Minibinder designs against a Rhodopirellula reverse transcriptase

Target sequence: MSMKKRFAEFRSYAIGWLGYFQLDQVKTTFSTLDKWLRRRVRACYWKQWKKSKTRLRNLMSLGLSYWEARPFAFSGKGPWRLSKTSGVQRALSSEYLKSEGILSLLERWQQLASSRRIARVADPHAR

Starting binder, 77 residues: GDDDDEDIEEVRKDYAKLYEALAEVIQALIEMVFGDGASNVDSDKLIDKVKGMGVPEEILEQLRKNLKILKKMKAAQ

The two are predicted to dock like this:
């Protein structure tokens, strides 16, 4: 194998890493969007529940113990502040929100990107 | 319930609109990365579309930066 071929292979590998790094930055942006969207949804659930007893009951039905749920349910803070708390995030988990129809933008990006890569590898003659 | 049920429907409509607008951004980024490179994506129009929906400015700047860099990389091919 010639030195020209070895340098060409290293350059091709380096270009691939730079493209992968930029895709990783896009993934980070959509992860941040997902967290922000989930926080808005959690605030809406909290606002909908309104009463401390309803909030306590719902937090417990979503997996918190009484002692874990009580300080959040009887907090005087507003829905936006409570939506960022560990208790509300654990109860209204990303998995629960997904089951309620709150889809992940990052997952959609990954599905579309993966589908495009698989199609190119699976049938190179289809080009 | 009461009047709170109407608030929930408004919130769901807001999130549906925002999700659709951000899905357009995702599709544009997919075309920049995996497309033929002939696509002319107006990234400023896409960002402006989501700007008024309450997306924090820090995230909008990240989207603008991602679109700009990927557009330059695509044009350099």
């Amino acid at each position: 194998m010639s030195m020209k071929k070895r340098f060409a292979e290293f350059r091709s590998y380096a270009i691939g890493w730079l493209g992968y790094f930029q895709l990783d930055q896009v993934k980070t942006t959509f992860s941040t969007l997902d967290k922000w969207l989930r926080r808005r949804v959690r605030a809406c659930y909290w606002k909908q529940w309104k009463k401390s007893k309803t909030r306590l009951r719902n937090l417990m039905s979503l997996g918190l113990s009484y002692w874990e749920a009580r300080p959040f349910a009887f907090s005087g803070k507003g829905p936006w502040r409570l939506s960022k708390t560990s208790g509300v995030q654990r109860a209204l988990s990303s998995e629960y929100l997904k089951s309620e129809g709150i889809l992940s933008l990052l997952e959609r990006w990954q599905q579309l990107a993966s589908s495009r890569r698989i199609a190119r590898v699976a049938d190179p003659h289809a080009r | 319930g009461d009047d709170d049920d109407e608030d929930i429907e408004e919130v769901r409509k807001d999130y549906a609109k925002l999700y659709e607008a951000l899905a357009e951004v995702i599709q544009a980024l997919i075309e920049m990365v995996f497309g033929d490179g002939a696509s002319n994506v107006d990234s400023d129009k896409l960002i402006d579309k989501v700007k008024g929906m309450g997306v924090p400015e820090e995230i909008l700047e990240q989207l603008r930066k991602n679109l700009k860099i990927l557009k330059k990389m695509k044009a350099a091919q």

The site on this RNA-directed DNA polymerase is mostly helical. The binder's first helix runs along it, from target Q48 and C44, across a hydrophobic stretch that includes W36, L37, L33, F30, L105 and W109, to R116 and R120. A binder loop rests on target W36, and the third helix lies against target T32, T29, V26 and Q22. All structures and binding effects described here come from computation rather than measurement. Replacements are always in the binder, and each design is built on the current lead, initially the starting binder.

By the model's reckoning, the V11S+V55A design is a weaker binder than the current lead. Binder V11 sits against target C44, and V55, in the loop, against target W36. The design has no reliable placement on the target. Both replacements remove hydrophobic surface, a plausible cost, though either could be responsible.

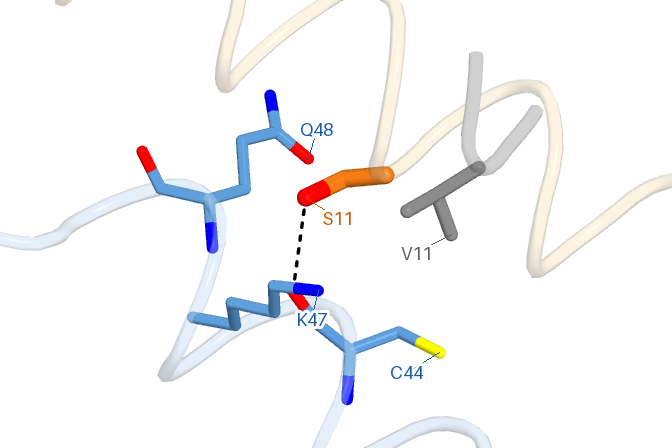
V11S beside target C44, K47 and Q48, with the old side chain gray, the new one orange and target residues blue. In every panel, a dashed line is a polar contact in that particular model; the description keeps to bonds found in a majority of the models.

The binder is changed by L22K+I69F, and the prediction is no net effect on binding. The binder does, however, dock differently. Its L22 lies between target L33 and L105, whereas K22 meets target F21; position 69 leaves target Q22 and only grazes Y13. A lysine may be hard to bury in the original hydrophobic spot, so the tie does not show that it fits there. Neither replacement is kept.

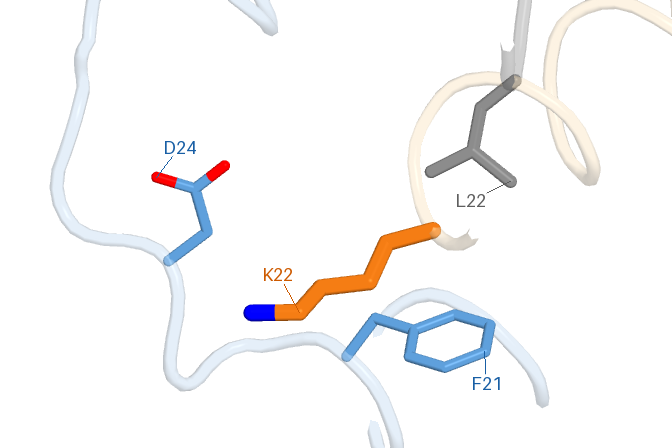
L22K near target F21 and D24, with the old binder laid onto the new pose.

It seems from the prediction that Y15M+Y19V binds less strongly than the current lead. In the first helix, binder Y15 touches target L37, and Y19 covers target L103 and L105. With both rings gone, the model cannot settle on a complex. Valine may be too short to span the two leucines, but its effect cannot be separated from the methionine's.

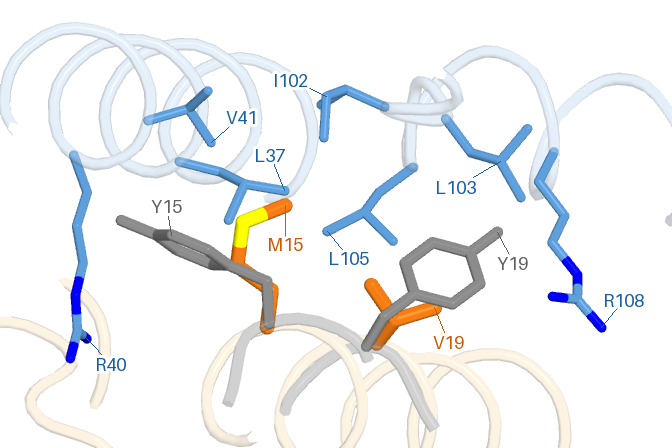
Y15M+Y19V among target L37, V41, L103 and L105.

For L18A, predicted affinity goes down. Binder L18 nestles against target W36 and L37, and the alanine design yields no trustworthy pose. As this is a single replacement, the leucine itself appears to matter, probably by filling a hydrophobic space that a methyl group leaves open.

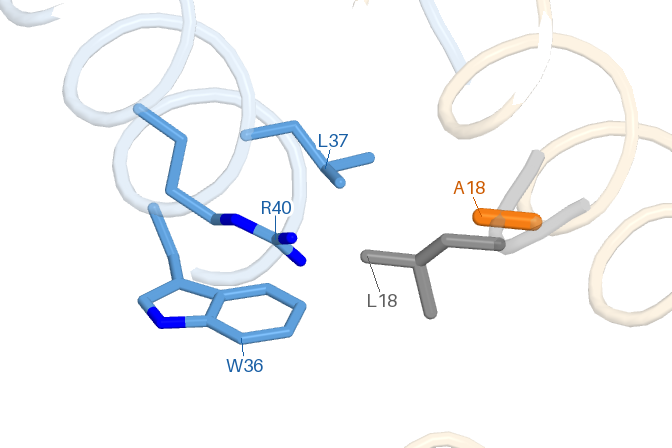
L18A next to target W36, L37 and R40.

The binder bearing F34I+I59L underperforms the current lead in predicted binding. Binder F34, at the end of the first helix, contacts target A113, and its backbone hydrogen-bonds to R116 and R120. Binder I59, in the third helix, meets target T32 and L33. Both positions stay hydrophobic, yet the docking becomes uncertain, which suggests that shape matters at one or both.

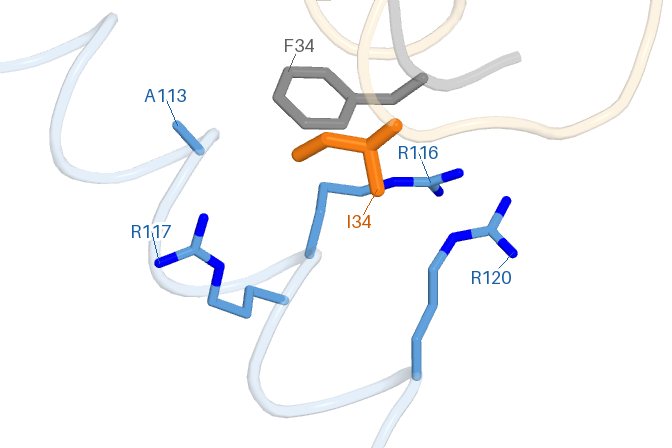
F34I beside target A113, R116, R117 and R120.

Were the binder to take on I8L+L18W, the expected result would be weaker binding. Binder I8 lies against target Q48 and L18 against target W36 and L37; no dependable contacts emerge for their replacements. Tryptophan may crowd the space that alanine underfills, although I8L could also contribute.

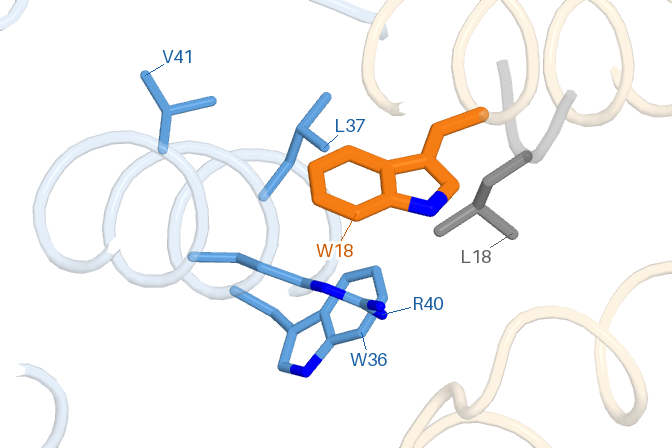
L18W next to target W36, L37, R40 and V41.

The model reckons the Y15R+I59Y design a weaker binder than the current lead. It finds no convincing pose to replace the one with binder Y15 on target L37 and I59 on target T32 and L33. Arginine would bring positive charge near target R40, and tyrosine would add bulk at position 59. Either might be unwelcome.

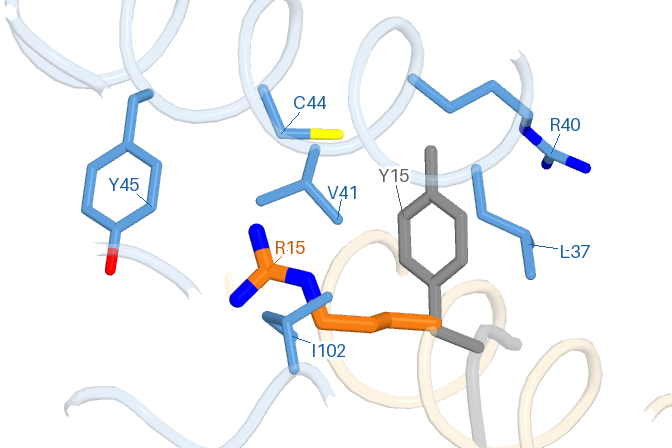
Y15R near target L37, R40 and V41, with the variant laid onto the earlier design's pose.

When the binder is changed by I8M+Y15H, what follows is a predicted enhancement of binding. Binder position 8 moves from target Q48 to Y45 and W49, and position 15 from target L37 to V41 and I102. Nearby, binder D7 gains a contact with target Q48, V11 reaches target Y45, and R12 forms a salt bridge with target E100. A flexible methionine and a smaller ring may together let this end of the helix seat more closely. The pair is carried forward in the new lead.

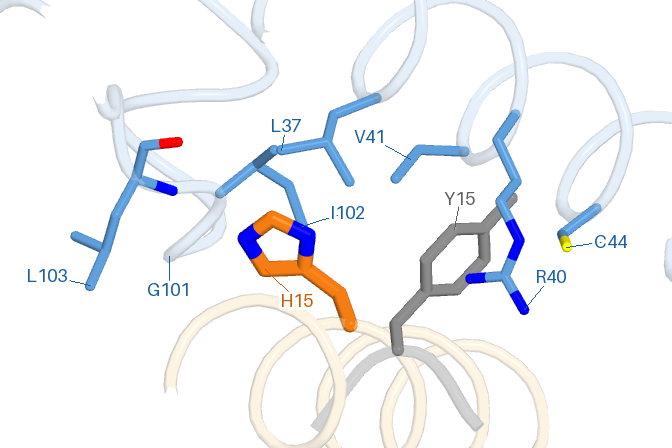
Y15H among target L37, R40, V41 and I102.

The V11E+E31W design seems, in the model, to bind far less strongly than the current lead. Binder V11 is by now surrounded by target C44, Y45 and Q48, while binder E31 forms a salt bridge with target R116. The design cannot be placed with confidence. It puts a charge in a packed spot and removes one that has a partner, and both could be costly.

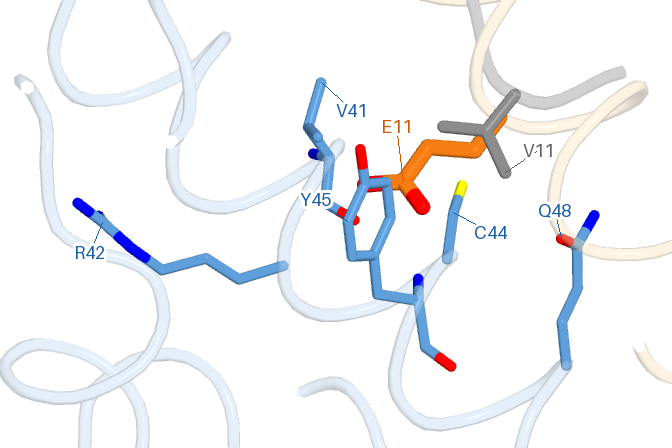
V11E near target C44, Y45 and Q48, with the variant laid onto the earlier design's pose.

For I69Y, predicted affinity goes up. Binder I69, in the third helix, only brushes target Q22, whereas tyrosine lies against it. Binder N66 also gains a hydrogen bond to that glutamine, and binder L70 comes into contact with it. The longer ring with its polar tip probably suits this polar edge of the site. I69Y joins the current lead.

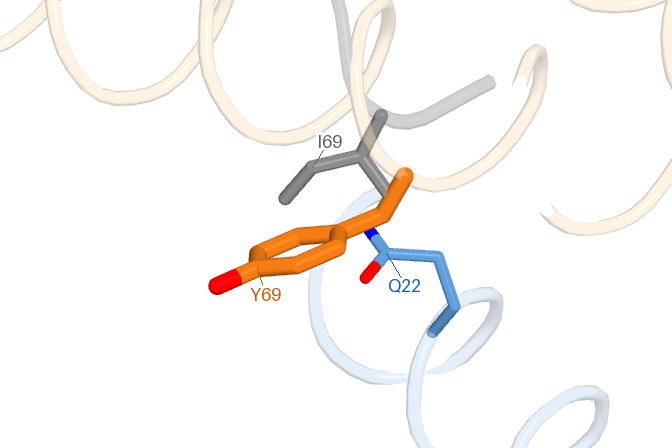
I69Y beside target Q22.

The binder bearing E31Y falls far short of the current lead in computed binding. Tyrosine cannot make the salt bridge between binder E31 and target R116, and no well-defined complex is found. With only this residue changed, the result points to the value of an acidic side chain here, and it could account for much of the loss with V11E+E31W.

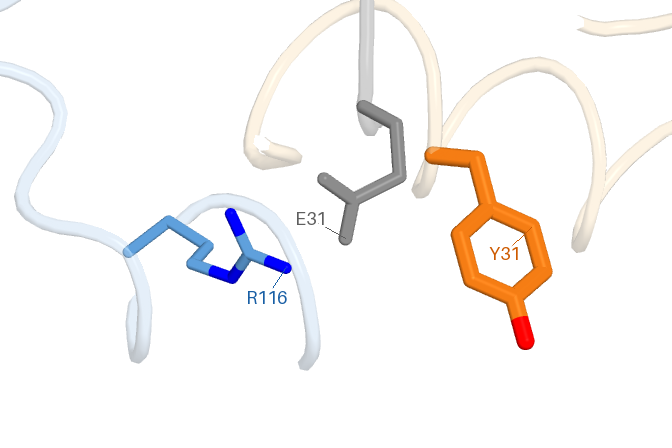
E31Y near target R116, with the variant laid onto the earlier design's pose.

Were the binder to take on I30K+V55P, a large loss of binding would be expected. Binder I30 is enclosed by target W109, L112, A113 and R116, and V55 rests on target W36. The resulting pose is unreliable. Lysine would place a positive charge in a mostly hydrophobic pocket beside an arginine, while proline could reshape the loop; their shares of the loss are unknown.

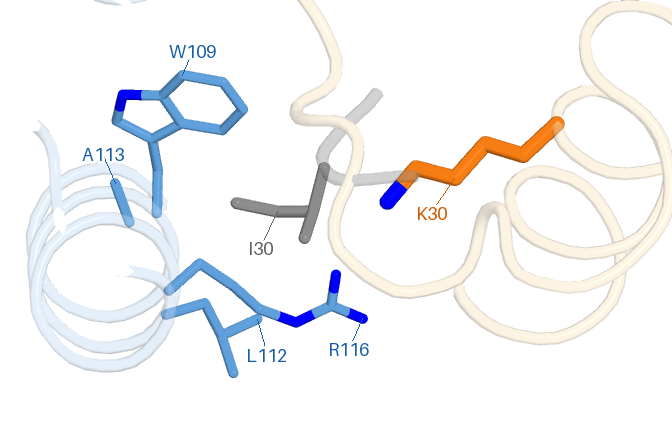
I30K near target W109, L112, A113 and R116, with the variant laid onto the earlier design's pose.

By the model's reckoning, Q62F+Y69F is a much weaker binder than the current lead. Binder Q62 contacts target T29 and Y69 contacts target Q22, and the model loses a clear placement once both become phenylalanine. Each replacement removes a polar group facing a polar residue, so the result does not single out the tyrosine hydroxyl.

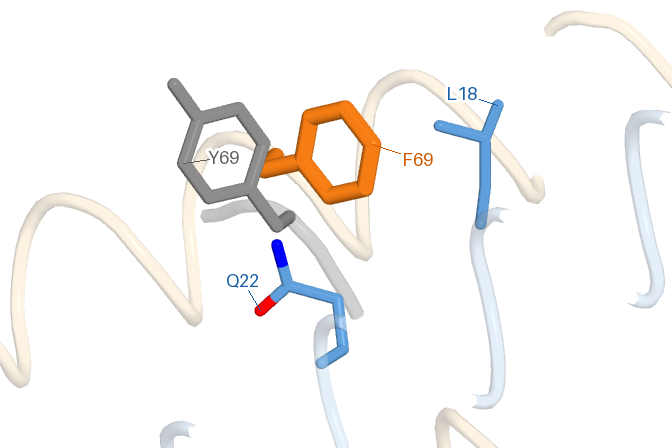
Y69F beside target L18 and Q22.

The binder is changed by L29M+V33L, and enhanced binding is predicted to follow. Binder M29 keeps the leucine's contacts with target F30 and W109 and adds V26. Binder L33 keeps the valine's contact with target L23 and adds W109. The longer side chains probably fill this hydrophobic patch more completely, enough to outweigh losing the hydrogen bond from binder N66 to target Q22. Both pass into the current lead.

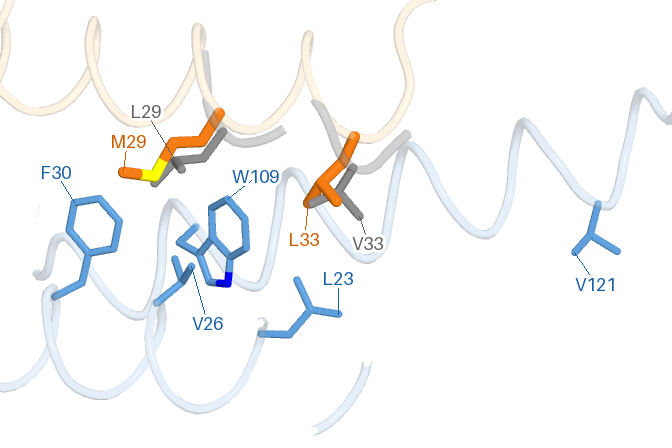
L29M+V33L among target L23, V26, F30 and W109.

It seems from the computation that D3N+F34N binds less strongly than the current lead. Binder position 3 has no lasting target contact in either form. Binder F34 covers target A113, R116 and R117, but asparagine retains only R116. Two salt bridges also disappear, binder D14 to target R40 and binder E31 to target R116. Losing the ring is the more obvious explanation, though D3N also removes negative charge from a binder facing a basic target.

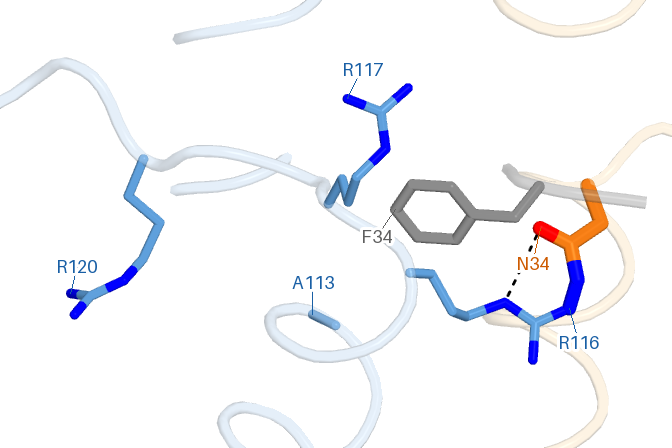
F34N beside target A113, R116, R117 and R120.

For L63F, predicted affinity drops sharply. Binder L63, in the third helix, sits against target T29, F30 and L33, and phenylalanine touches the same residues. The contacts therefore do not explain the loss, although the rigid ring may fit this space poorly.

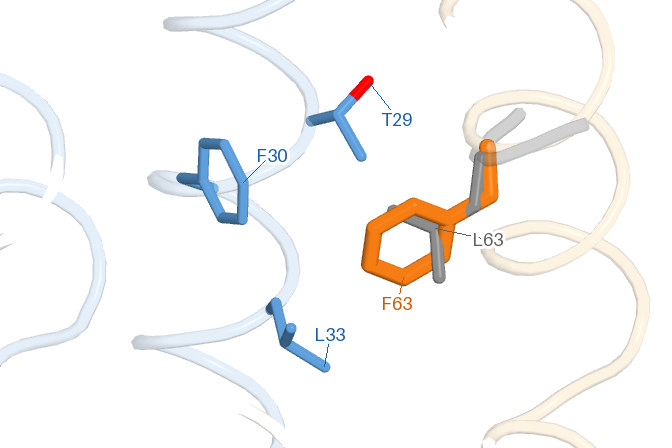
L63F among target T29, F30 and L33.

The binder bearing L63T is predicted to underperform the current lead by a wide margin. Threonine is shorter and more polar than the leucine that meets target T29, F30 and L33, and the design has no credible docking. Taken with L63F, this suggests a position with little tolerance for a change in size or shape.

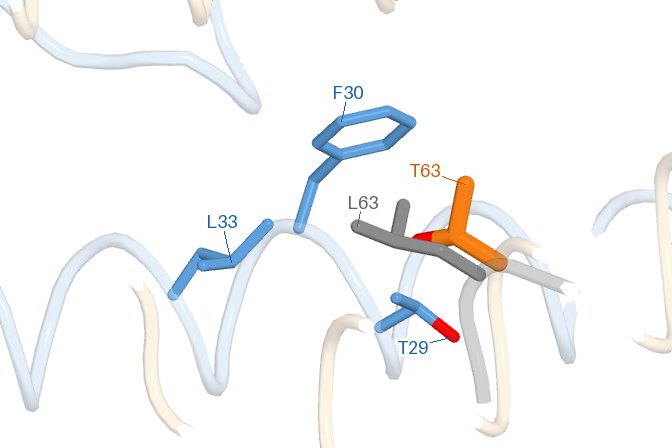
L63T near target T29, F30 and L33, with the variant laid onto the earlier design's pose.

Were the binder to take on Y19F+F34N, predicted binding would stay about the same. Binder F19 keeps the tyrosine's contacts with target L103 and L105 and adds S104 and R108, while binder V11 picks up target Q48. Binder N34 again touches only target R116, and the salt bridge from binder E31 is again lost. Better packing at position 19 may offset a cost at 34, but neither replacement is tested alone. The current lead stands.

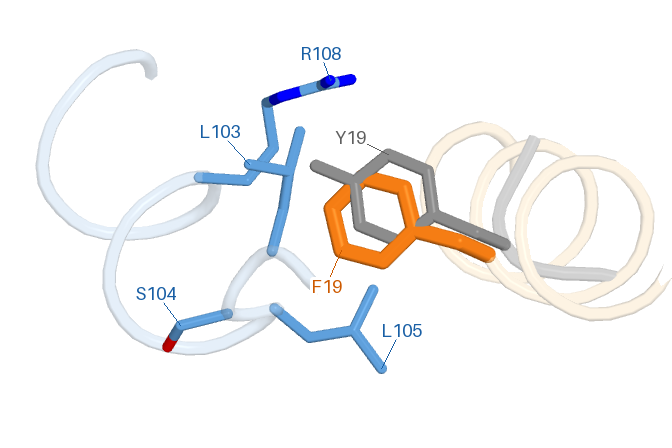
Y19F beside target L103, S104, L105 and R108.

The best design overall carries I8M+Y15H+L29M+V33L+I69Y. It is predicted to bind far better than the starting binder, with a confidently modelled interface.

Final sequence: GDDDDEDMEEVRKDHAKLYEALAEVIQAMIEMLFGDGASNVDSDKLIDKVKGMGVPEEILEQLRKNLKYLKKMKAAQ

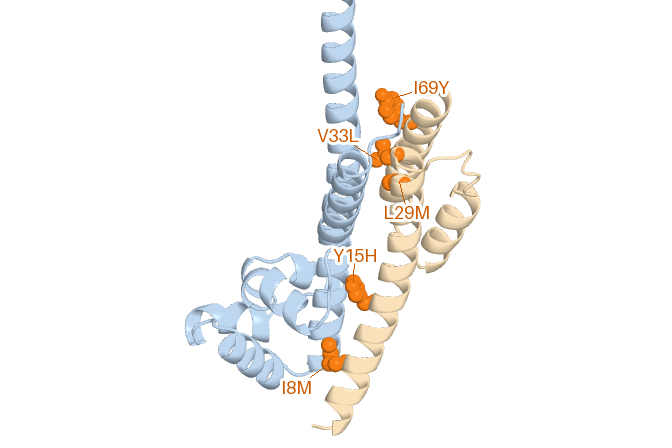
The final complex, with the target pale blue, the binder pale orange and side chains that differ from the start as orange spheres.

For this target, the predictions favor a hydrophobic core of closely fitted side chains. The clearest cases are leucine at binder position 18, against target W36 and L37, and leucine at 63, against target T29, F30 and L33. Binder L22, I26, I30, V55 and I59 fill out that core, though the evidence for them comes from contacts or paired replacements. Methionine at 29 with leucine at 33 is favored around target W109, and methionine at 8 with histidine at 15 near target Y45, V41 and I102. An aromatic ring appears to suit position 19, over target L103 and L105, and phenylalanine is the cautious choice at 34.

Around the rim, the predictions favor glutamate at binder position 31 opposite target R116 and tyrosine at 69 against target Q22. Binder R12 and D14 add salt bridges to target E100 and R40, and binder Q62 and N66 present polar groups to target T29. The changes to avoid are shrinking leucine 18, making leucine 63 either aromatic or small and polar, and trading the charge at 31 for a ring. With less certainty, the predictions also argue against a bulky ring at 18, 59 or 62 and against charged side chains at the packed positions 11, 15, 22 and 30.